Q: A tyrosine on a β-strand, flanked by helices, offers both its ring and its backbone to a binder at this site. The target is an AAA family ATPase from Bacillaceae, and the binder is a nanobody.

The target sequence: MDNRVNIYLISGPCGVGKSTVSKEVARMIERSVLIEGDLLNEMIVRDSELSWEERLEINWNNILSLTKNFVQYDYHVVIDYVVETEIEWFIQQLSDLNVQIKYVVLRADVAKLNERLVKRGDPHLIDRSLFLLNQFESSSLHRHYLIDASDREPYEVAEEIVLTT

The starting nanobody: DVQLVESGGGLVQAGGSLRLSCAASGFTFSPLRMYWGRQAPGKGREWVSGIYDDGSTTYYASSVKGRFTISRDNAKNTLYLQMNNLKPEDTALYYCATAGPPPGGPFVIRLYWGQGTQVTVSS

This is the structural model for those sequences.
Amino acid sequence: MDNRVNIYLISGPCGVGKSTVSKEVARMIERSVLIEGDLLNEMIVRDSELSWEERLEINWNNILSLTKNFVQYDYHVVIDYVVETEIEWFIQQLSDLNVQIKYVVLRADVAKLNERLVKRGDPHLIDRSLFLLNQFESSSLHRHYLIDASDREPYEVAEEIVLTT
Amino acid sequence: DVQLVESGGGLVQAGGSLRLSCAASGFTFSPLRMYWGRQAPGKGREWVSGIYDDGSTTYYASSVKGRFTISRDNAKNTLYLQMNNLKPEDTALYYCATAGPPPGGPFVIRLYWGQGTQVTVSS
């Protein structure tokens, strides 16, 4: 029996169902916390001089600080946020803790992402979503962690994430 | 068995240079992103520099940018860190690392790192 705290880092392109799947994962885990990275990013209300790079740096440090705090209280942590270049840094920052990190990258077919974003009223996100999908599927690191969410219910995807050891 | 072995550390005066090496074995080196970290006495681990699998993209912590150069030789399974204009605050144990799946866990990701090589910069 493994009593380590688990940290689930759930990434994926816009429109893939990342938020819904992450909520299902957290619901399946006793003593869990859900960190919604996009909500943390919105805590900075106004700063006209803030660069994109500075915003990402601040937000990732906030995610890390919250994660460490909850791990200190033996909470399992589910993180819903797009991961591009940050995974190695994130793992390194947690390396002194007795944790297991599970990494998941949700993907869906191009047609499905397109349909979901249009139906949702977010067609302006399609180009970004397809860019991220390509980056994840072509990356030597990220591609090993892909899970298909094209034609599955969110709870089925979440069960695979939680129950696969 | 993944092994990462660092070498090239030592004592050097401020303003000097060192070149660190990291020899990799027990895994396929060429498809992995690699990075250097360091740990100063009494401090946490600090990210220093990273390099993509084909060497096309490199990145650096702001404290070392312009002074340190990361590189790799995939034919020799070796990672390098050229350190120039060294400062006393660069004194640390330097280690190379990579992230990837351990055996038996499809979603698990963890660090693999070596024992490190000591760099001491005297003023």

How do they meet?

A: That tyrosine is Y103, numbering each chain sequentially rather than by an antibody scheme. In the binder's CDR3, F107 and I109 form backbone hydrogen bonds with target Y103 and I101, respectively. Every effect on binding described here comes from computed structures and their evaluation, not from measurement.

Q: What does G105R in CDR3 do?

A: Predicted affinity is about the same, so the parent sequence, the best design so far, stays. Glycine only grazes target T165, whereas arginine hydrogen-bonds to target Q100. Binder W47 also bonds to target Q92, but binder R110 nears the like charge of target R4, possibly offsetting the gains.

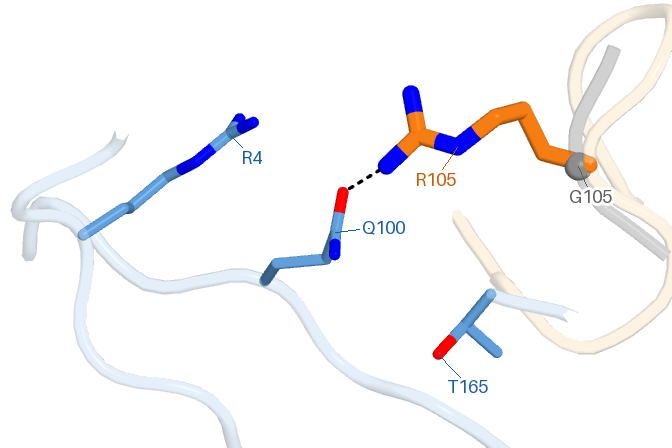
G105R is shown with the old residue gray, the new one orange, and target R4, Q100 and T165 blue. These views use one predicted model apiece and draw its polar contacts as dashes; the text goes by what most predictions agree on, which may be fewer bonds.

Q: And Y52P in CDR2 with F107N in CDR3?

A: The modelled interface deteriorates sharply, and the pair is dropped. F107 had rested against target K102, V104, I147, E160 and T164, while Y52 hardly reached the target. The variant cannot be placed reliably. Losing the aromatic ring or constraining CDR2 with proline could each be responsible.

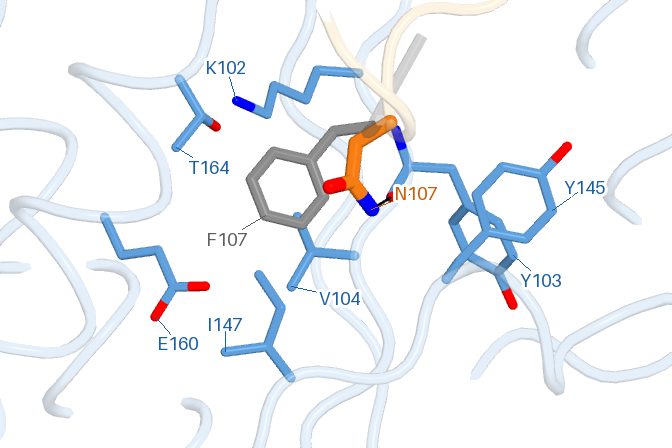
F107N is shown with target residues including K102, Y103, V104 and I147.

Q: What about P31E and L32R in CDR1?

A: Predicted affinity increases, and both enter the parent sequence. Position 31 keeps its backbone hydrogen bond to target S140, which R32 now brushes, where leucine had no steady contact. These small changes do not explain the gain.

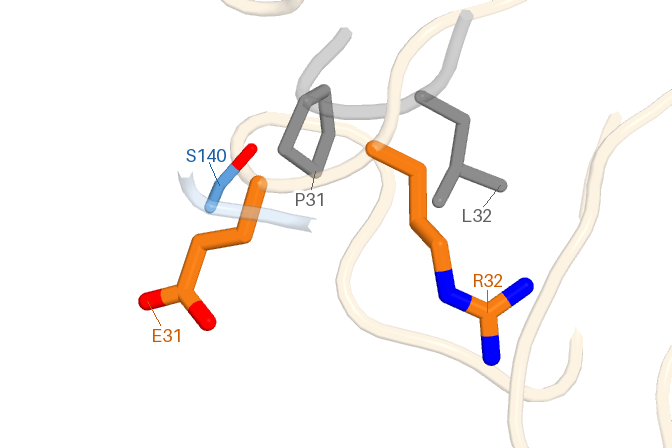
P31E and L32R appear beside target S140.

Q: How does A99L in CDR3 fare?

A: The modelled interface improves, so leucine is kept. Alanine scarcely reached target E88, I91 and L141, and leucine lies against all three, probably filling a partly hydrophobic gap. Binder R33 also gains a salt bridge to target E88, although binder E31, V108 and L111 give up contacts.

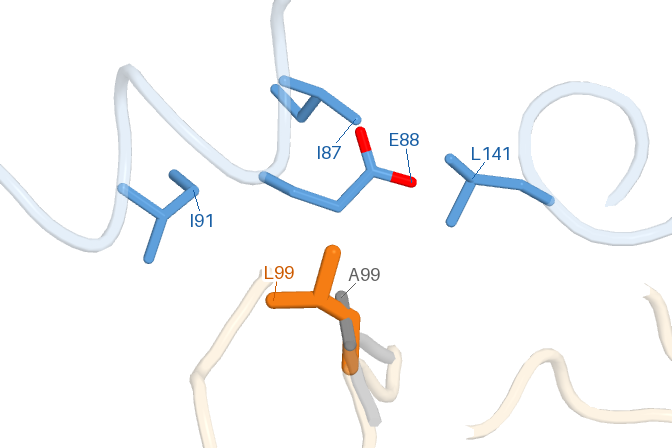
A99L is shown among target I87, E88, I91 and L141.

Q: What happens with L99F and L111F, both in CDR3?

A: Predicted affinity decreases, and both leucines stay. F99 still meets target E88 and L141 but loses I91, which F111 picks up alongside target Q92. Binder R33 loses its hydrogen bond to target S139. The rings may fit this helical surface less well, but neither is tested alone.

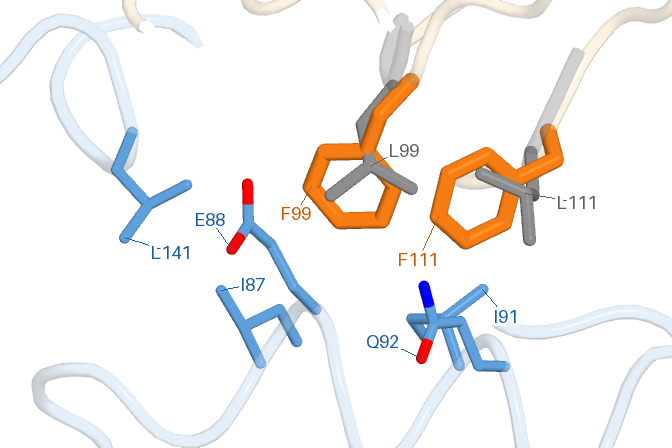
L99F and L111F appear with target E88, I91, Q92 and L141.

Q: And R33Y in CDR1 with D53S in CDR2?

A: There is a large decrease in predicted affinity, and neither is kept. R33 had a salt bridge to target E88 and a hydrogen bond to target S139. Tyrosine still bonds to E88 but cannot pair with its charge. S53 holds target S140 only through a backbone hydrogen bond, without aspartate's packing, and binder Y35 loses its bond to E88. A weakened polar network is the likely cause.

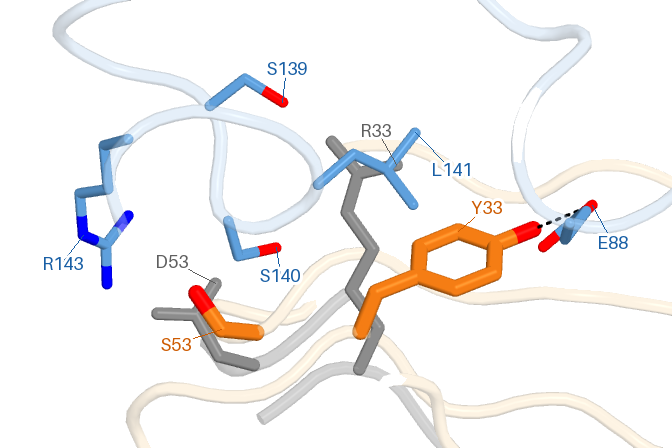
R33Y and D53S are shown with target E88, S139, S140 and L141.

Q: What comes of Y35N in CDR1 with V108Y in CDR3?

A: The modelled interface holds level, leaving the parent sequence as it is. N35 touches target E88 without tyrosine's hydrogen bond, while Y108 extends from target Q100 to K102 and T165. Losses and gains may cancel.

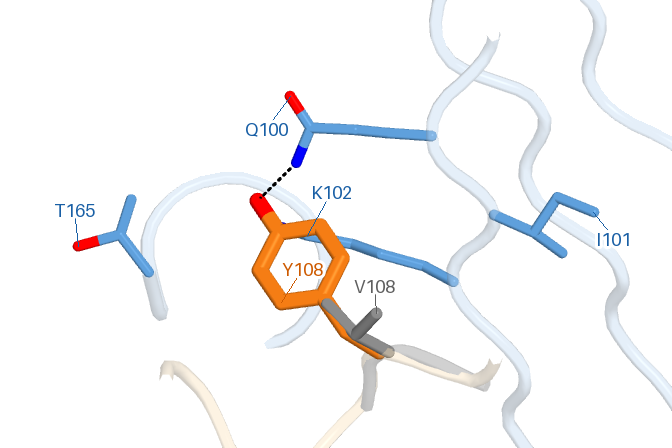
V108Y appears with target Q100, I101, K102 and T165.

Q: What does I109S in CDR3 do?

A: Predicted affinity decreases steeply, so isoleucine stays. Its side chain sat among target I87, I101, Y103 and Y145, and with serine no dependable binding arrangement emerges. A small polar group presumably cannot fill this hydrophobic pocket.

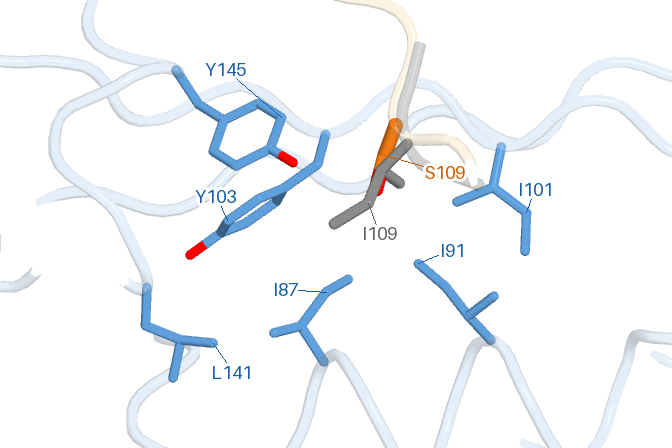
I109S is shown with target residues including I87, I101, Y103 and Y145.

Q: And I109V at the same position?

A: The modelled interface deteriorates, though less severely, and valine is set aside. It retains the backbone pairing with target I101 and touches both tyrosines, but trades target I87 for I91. The pocket seems to favor isoleucine's extra carbon as well as its nonpolar character.

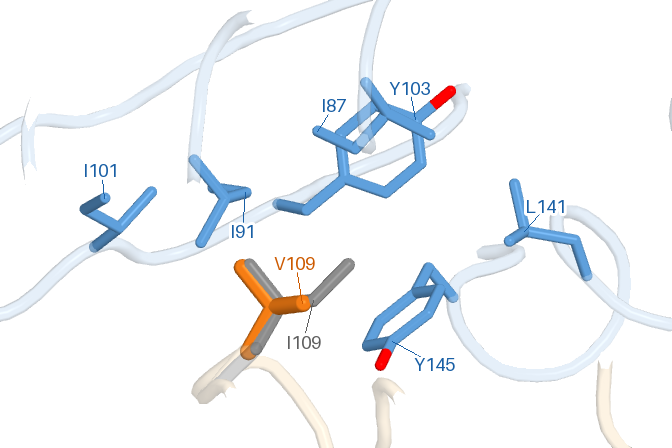
I109V appears among target I87, I91, I101, Y103 and Y145.

Q: How do F107V and V108I in CDR3 fare together?

A: Predicted affinity hardly moves, and the parent sequence stands. V107 keeps the backbone bond to target Y103 and contact with K102 and T164, but loses target V104, I147, E160 and I161. I108 adds target T165 and a backbone bond to Y145. Either the ring is dispensable or the neighboring substitution compensates.

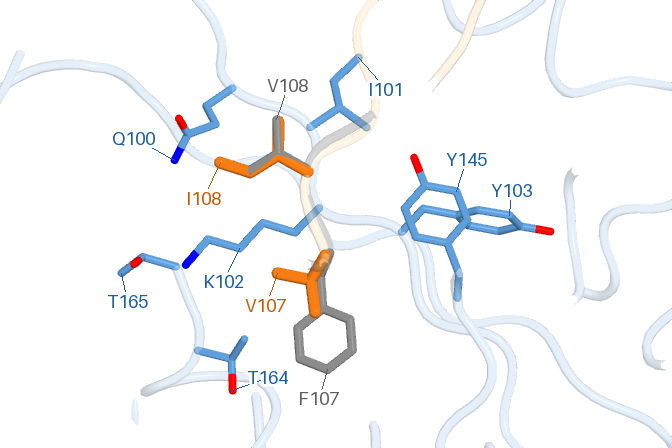
F107V and V108I are shown with target Q100, K102, Y103, T164 and T165.

Q: What about reversing a CDR1 charge with E31K?

A: The modelled interface is essentially unchanged, and glutamate remains. E31 only skims target S140 and H144, and lysine only skims S140, so charge here appears to matter little.

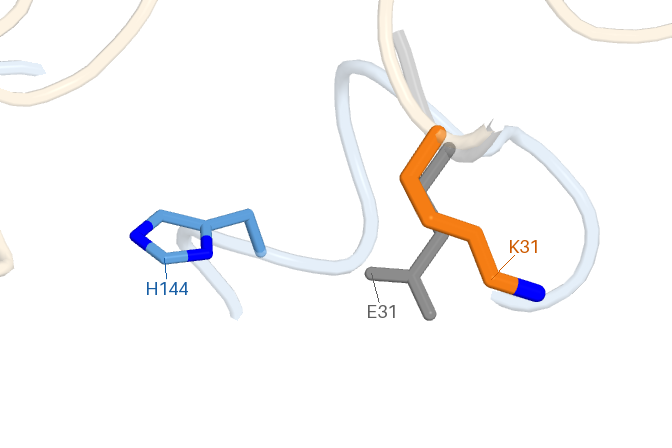
E31K appears near target H144.

Q: What does G105Q in CDR3 give?

A: An increase in predicted affinity, which puts Q105 in the parent sequence. Glycine has no lasting contact in this background, while glutamine settles against target T165. Since arginine brought no gain in an earlier parent sequence, the benefit may come from this particular fit rather than simply from replacing glycine.

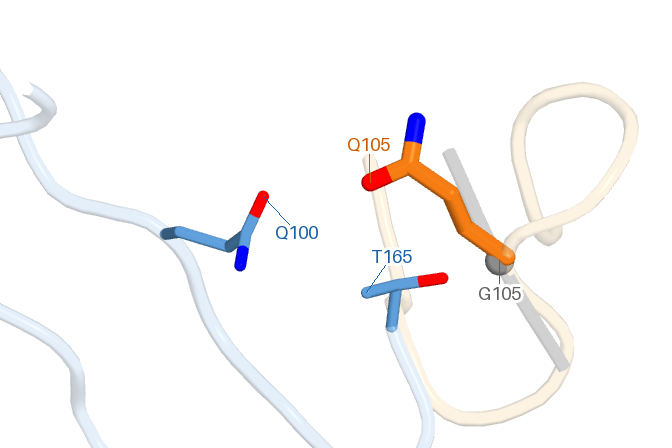
G105Q is shown with target Q100 and T165.

Q: And V108I by itself?

A: Predicted affinity stays about level, so valine is retained. Isoleucine adds target K102 to the existing Q100 contact, while binder P106 loses target T164. Extra bulk here seems to bring no net benefit.

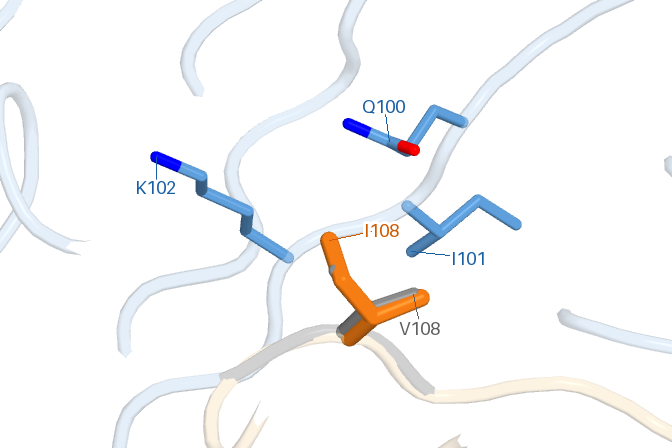
V108I appears beside target Q100, I101 and K102.

Q: What follows from Y52R in CDR2 with R110S in CDR3?

A: The modelled interface deteriorates, and both are discarded. Where tyrosine grazed target S140, R52 bonds to the backbone of target S138, and S110 removes the like charge near target R4. Both look helpful, so these contacts do not explain the result, although binder R33 does lose a hydrogen bond to S140.

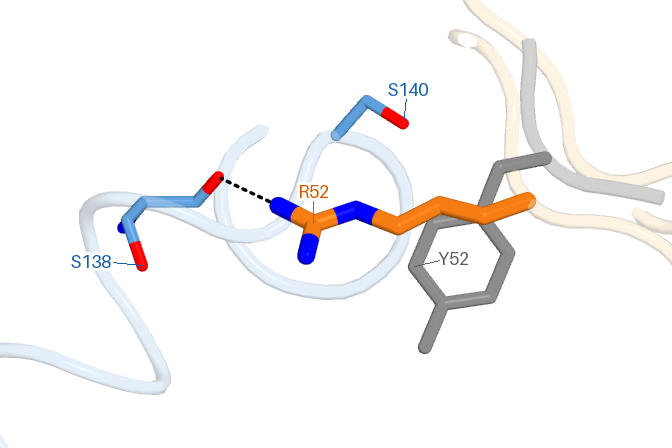
Y52R is shown with target S138 and S140.

Q: How about Y52N in CDR2 with G100V in CDR3?

A: The modelled interface improves, and the parent sequence takes both. Before and after, position 52 only brushes target S140, and position 100 target Y145. The new packing lies elsewhere, with binder R32, R33 and W47 against target H144, S140 and E88, respectively. The loops may settle differently, but the trial cannot credit either substitution alone.

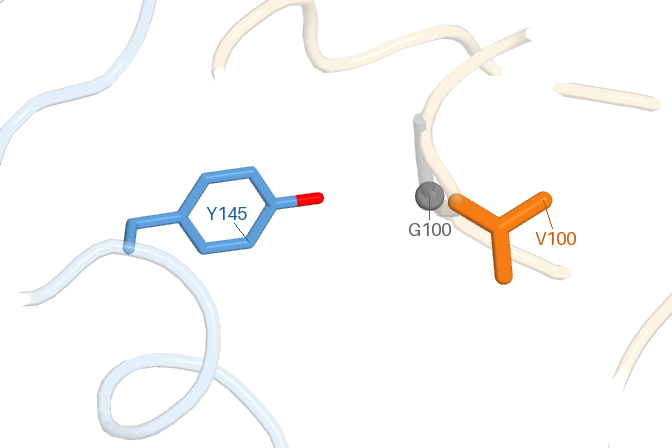
G100V appears near target Y145.

Q: What does E31Q in CDR1 change?

A: Very little in predicted affinity, so E31 stays. Both residues make backbone hydrogen bonds to target R143 and H144, which presumably need no particular side-chain charge.

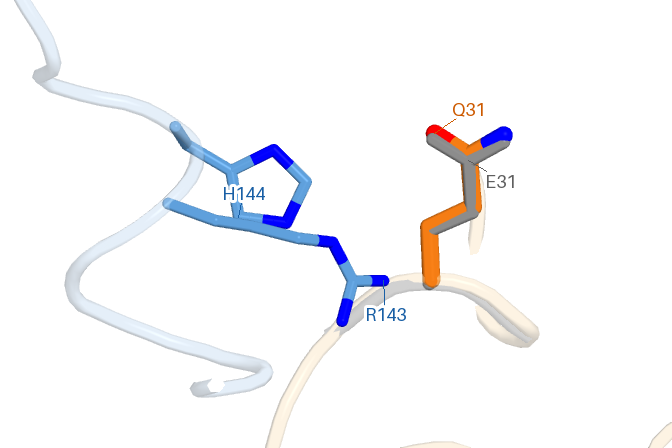
E31Q is shown with target R143 and H144.

Q: And F107R with I109E in CDR3?

A: Predicted affinity decreases greatly, and the pair is rejected. F107 had lain against target Y145, I147 and T164, with I109 in its pocket, and the variant has no trustworthy placement. Burying charges on this largely nonpolar surface is probably costly, though their separate effects are unknown.

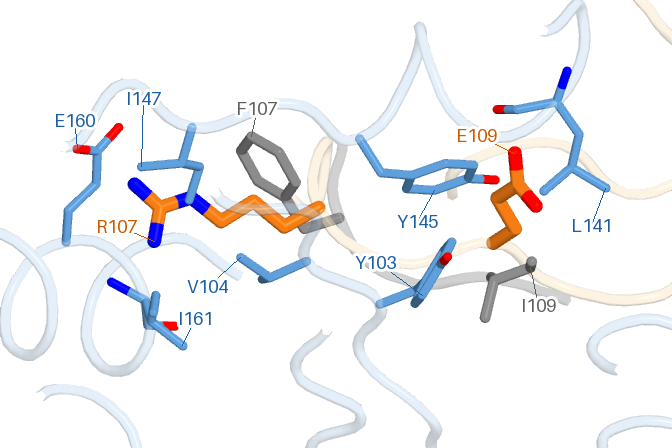
F107R and I109E are laid onto the parent sequence's pose, beside target residues including Y103, Y145 and I147.

Q: Which design comes out best overall?

A: The one carrying P31E, L32R, Y52N, A99L, G100V and G105Q. Its predicted affinity is far above that of the start, and its interface is modelled with confidence.

Its sequence: DVQLVESGGGLVQAGGSLRLSCAASGFTFSERRMYWGRQAPGKGREWVSGINDDGSTTYYASSVKGRFTISRDNAKNTLYLQMNNLKPEDTALYYCATLVPPPGQPFVIRLYWGQGTQVTVSS

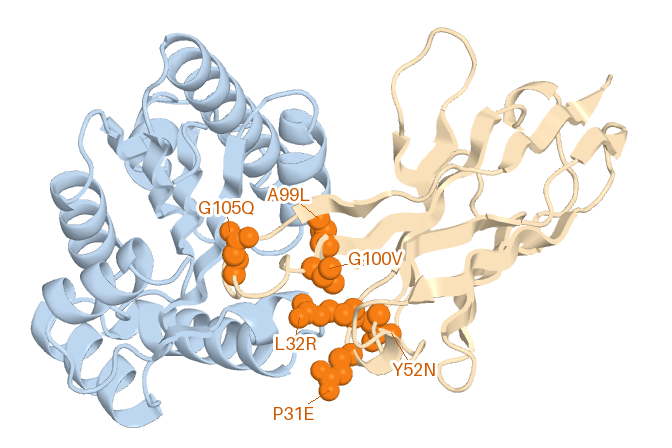
The whole final complex shows the target in pale blue and the binder in pale orange, with side chains that differ from the start as orange spheres.

Q: What does this target want from a binder?

A: The predictions favor a CDR3 that pairs its backbone with target I101 and Y103 and places isoleucine at 109 in the adjoining hydrophobic pocket. They favor leucine at binder 99 against target E88 and I91, and glutamine at binder 105 against target T165. Paired substitutions suggest, less directly, keeping binder 107 nonpolar and retaining binder R33 and D53, which form salt bridges to target E88 and R143 in the final model. Binder positions 31 and 108 tolerate some variety.

The predictions argue against a smaller or polar residue at 109, charges at 107 and 109 together, and phenylalanines at both 99 and 111. An added contact is not enough by itself, since several variants gain one with no increase in predicted affinity.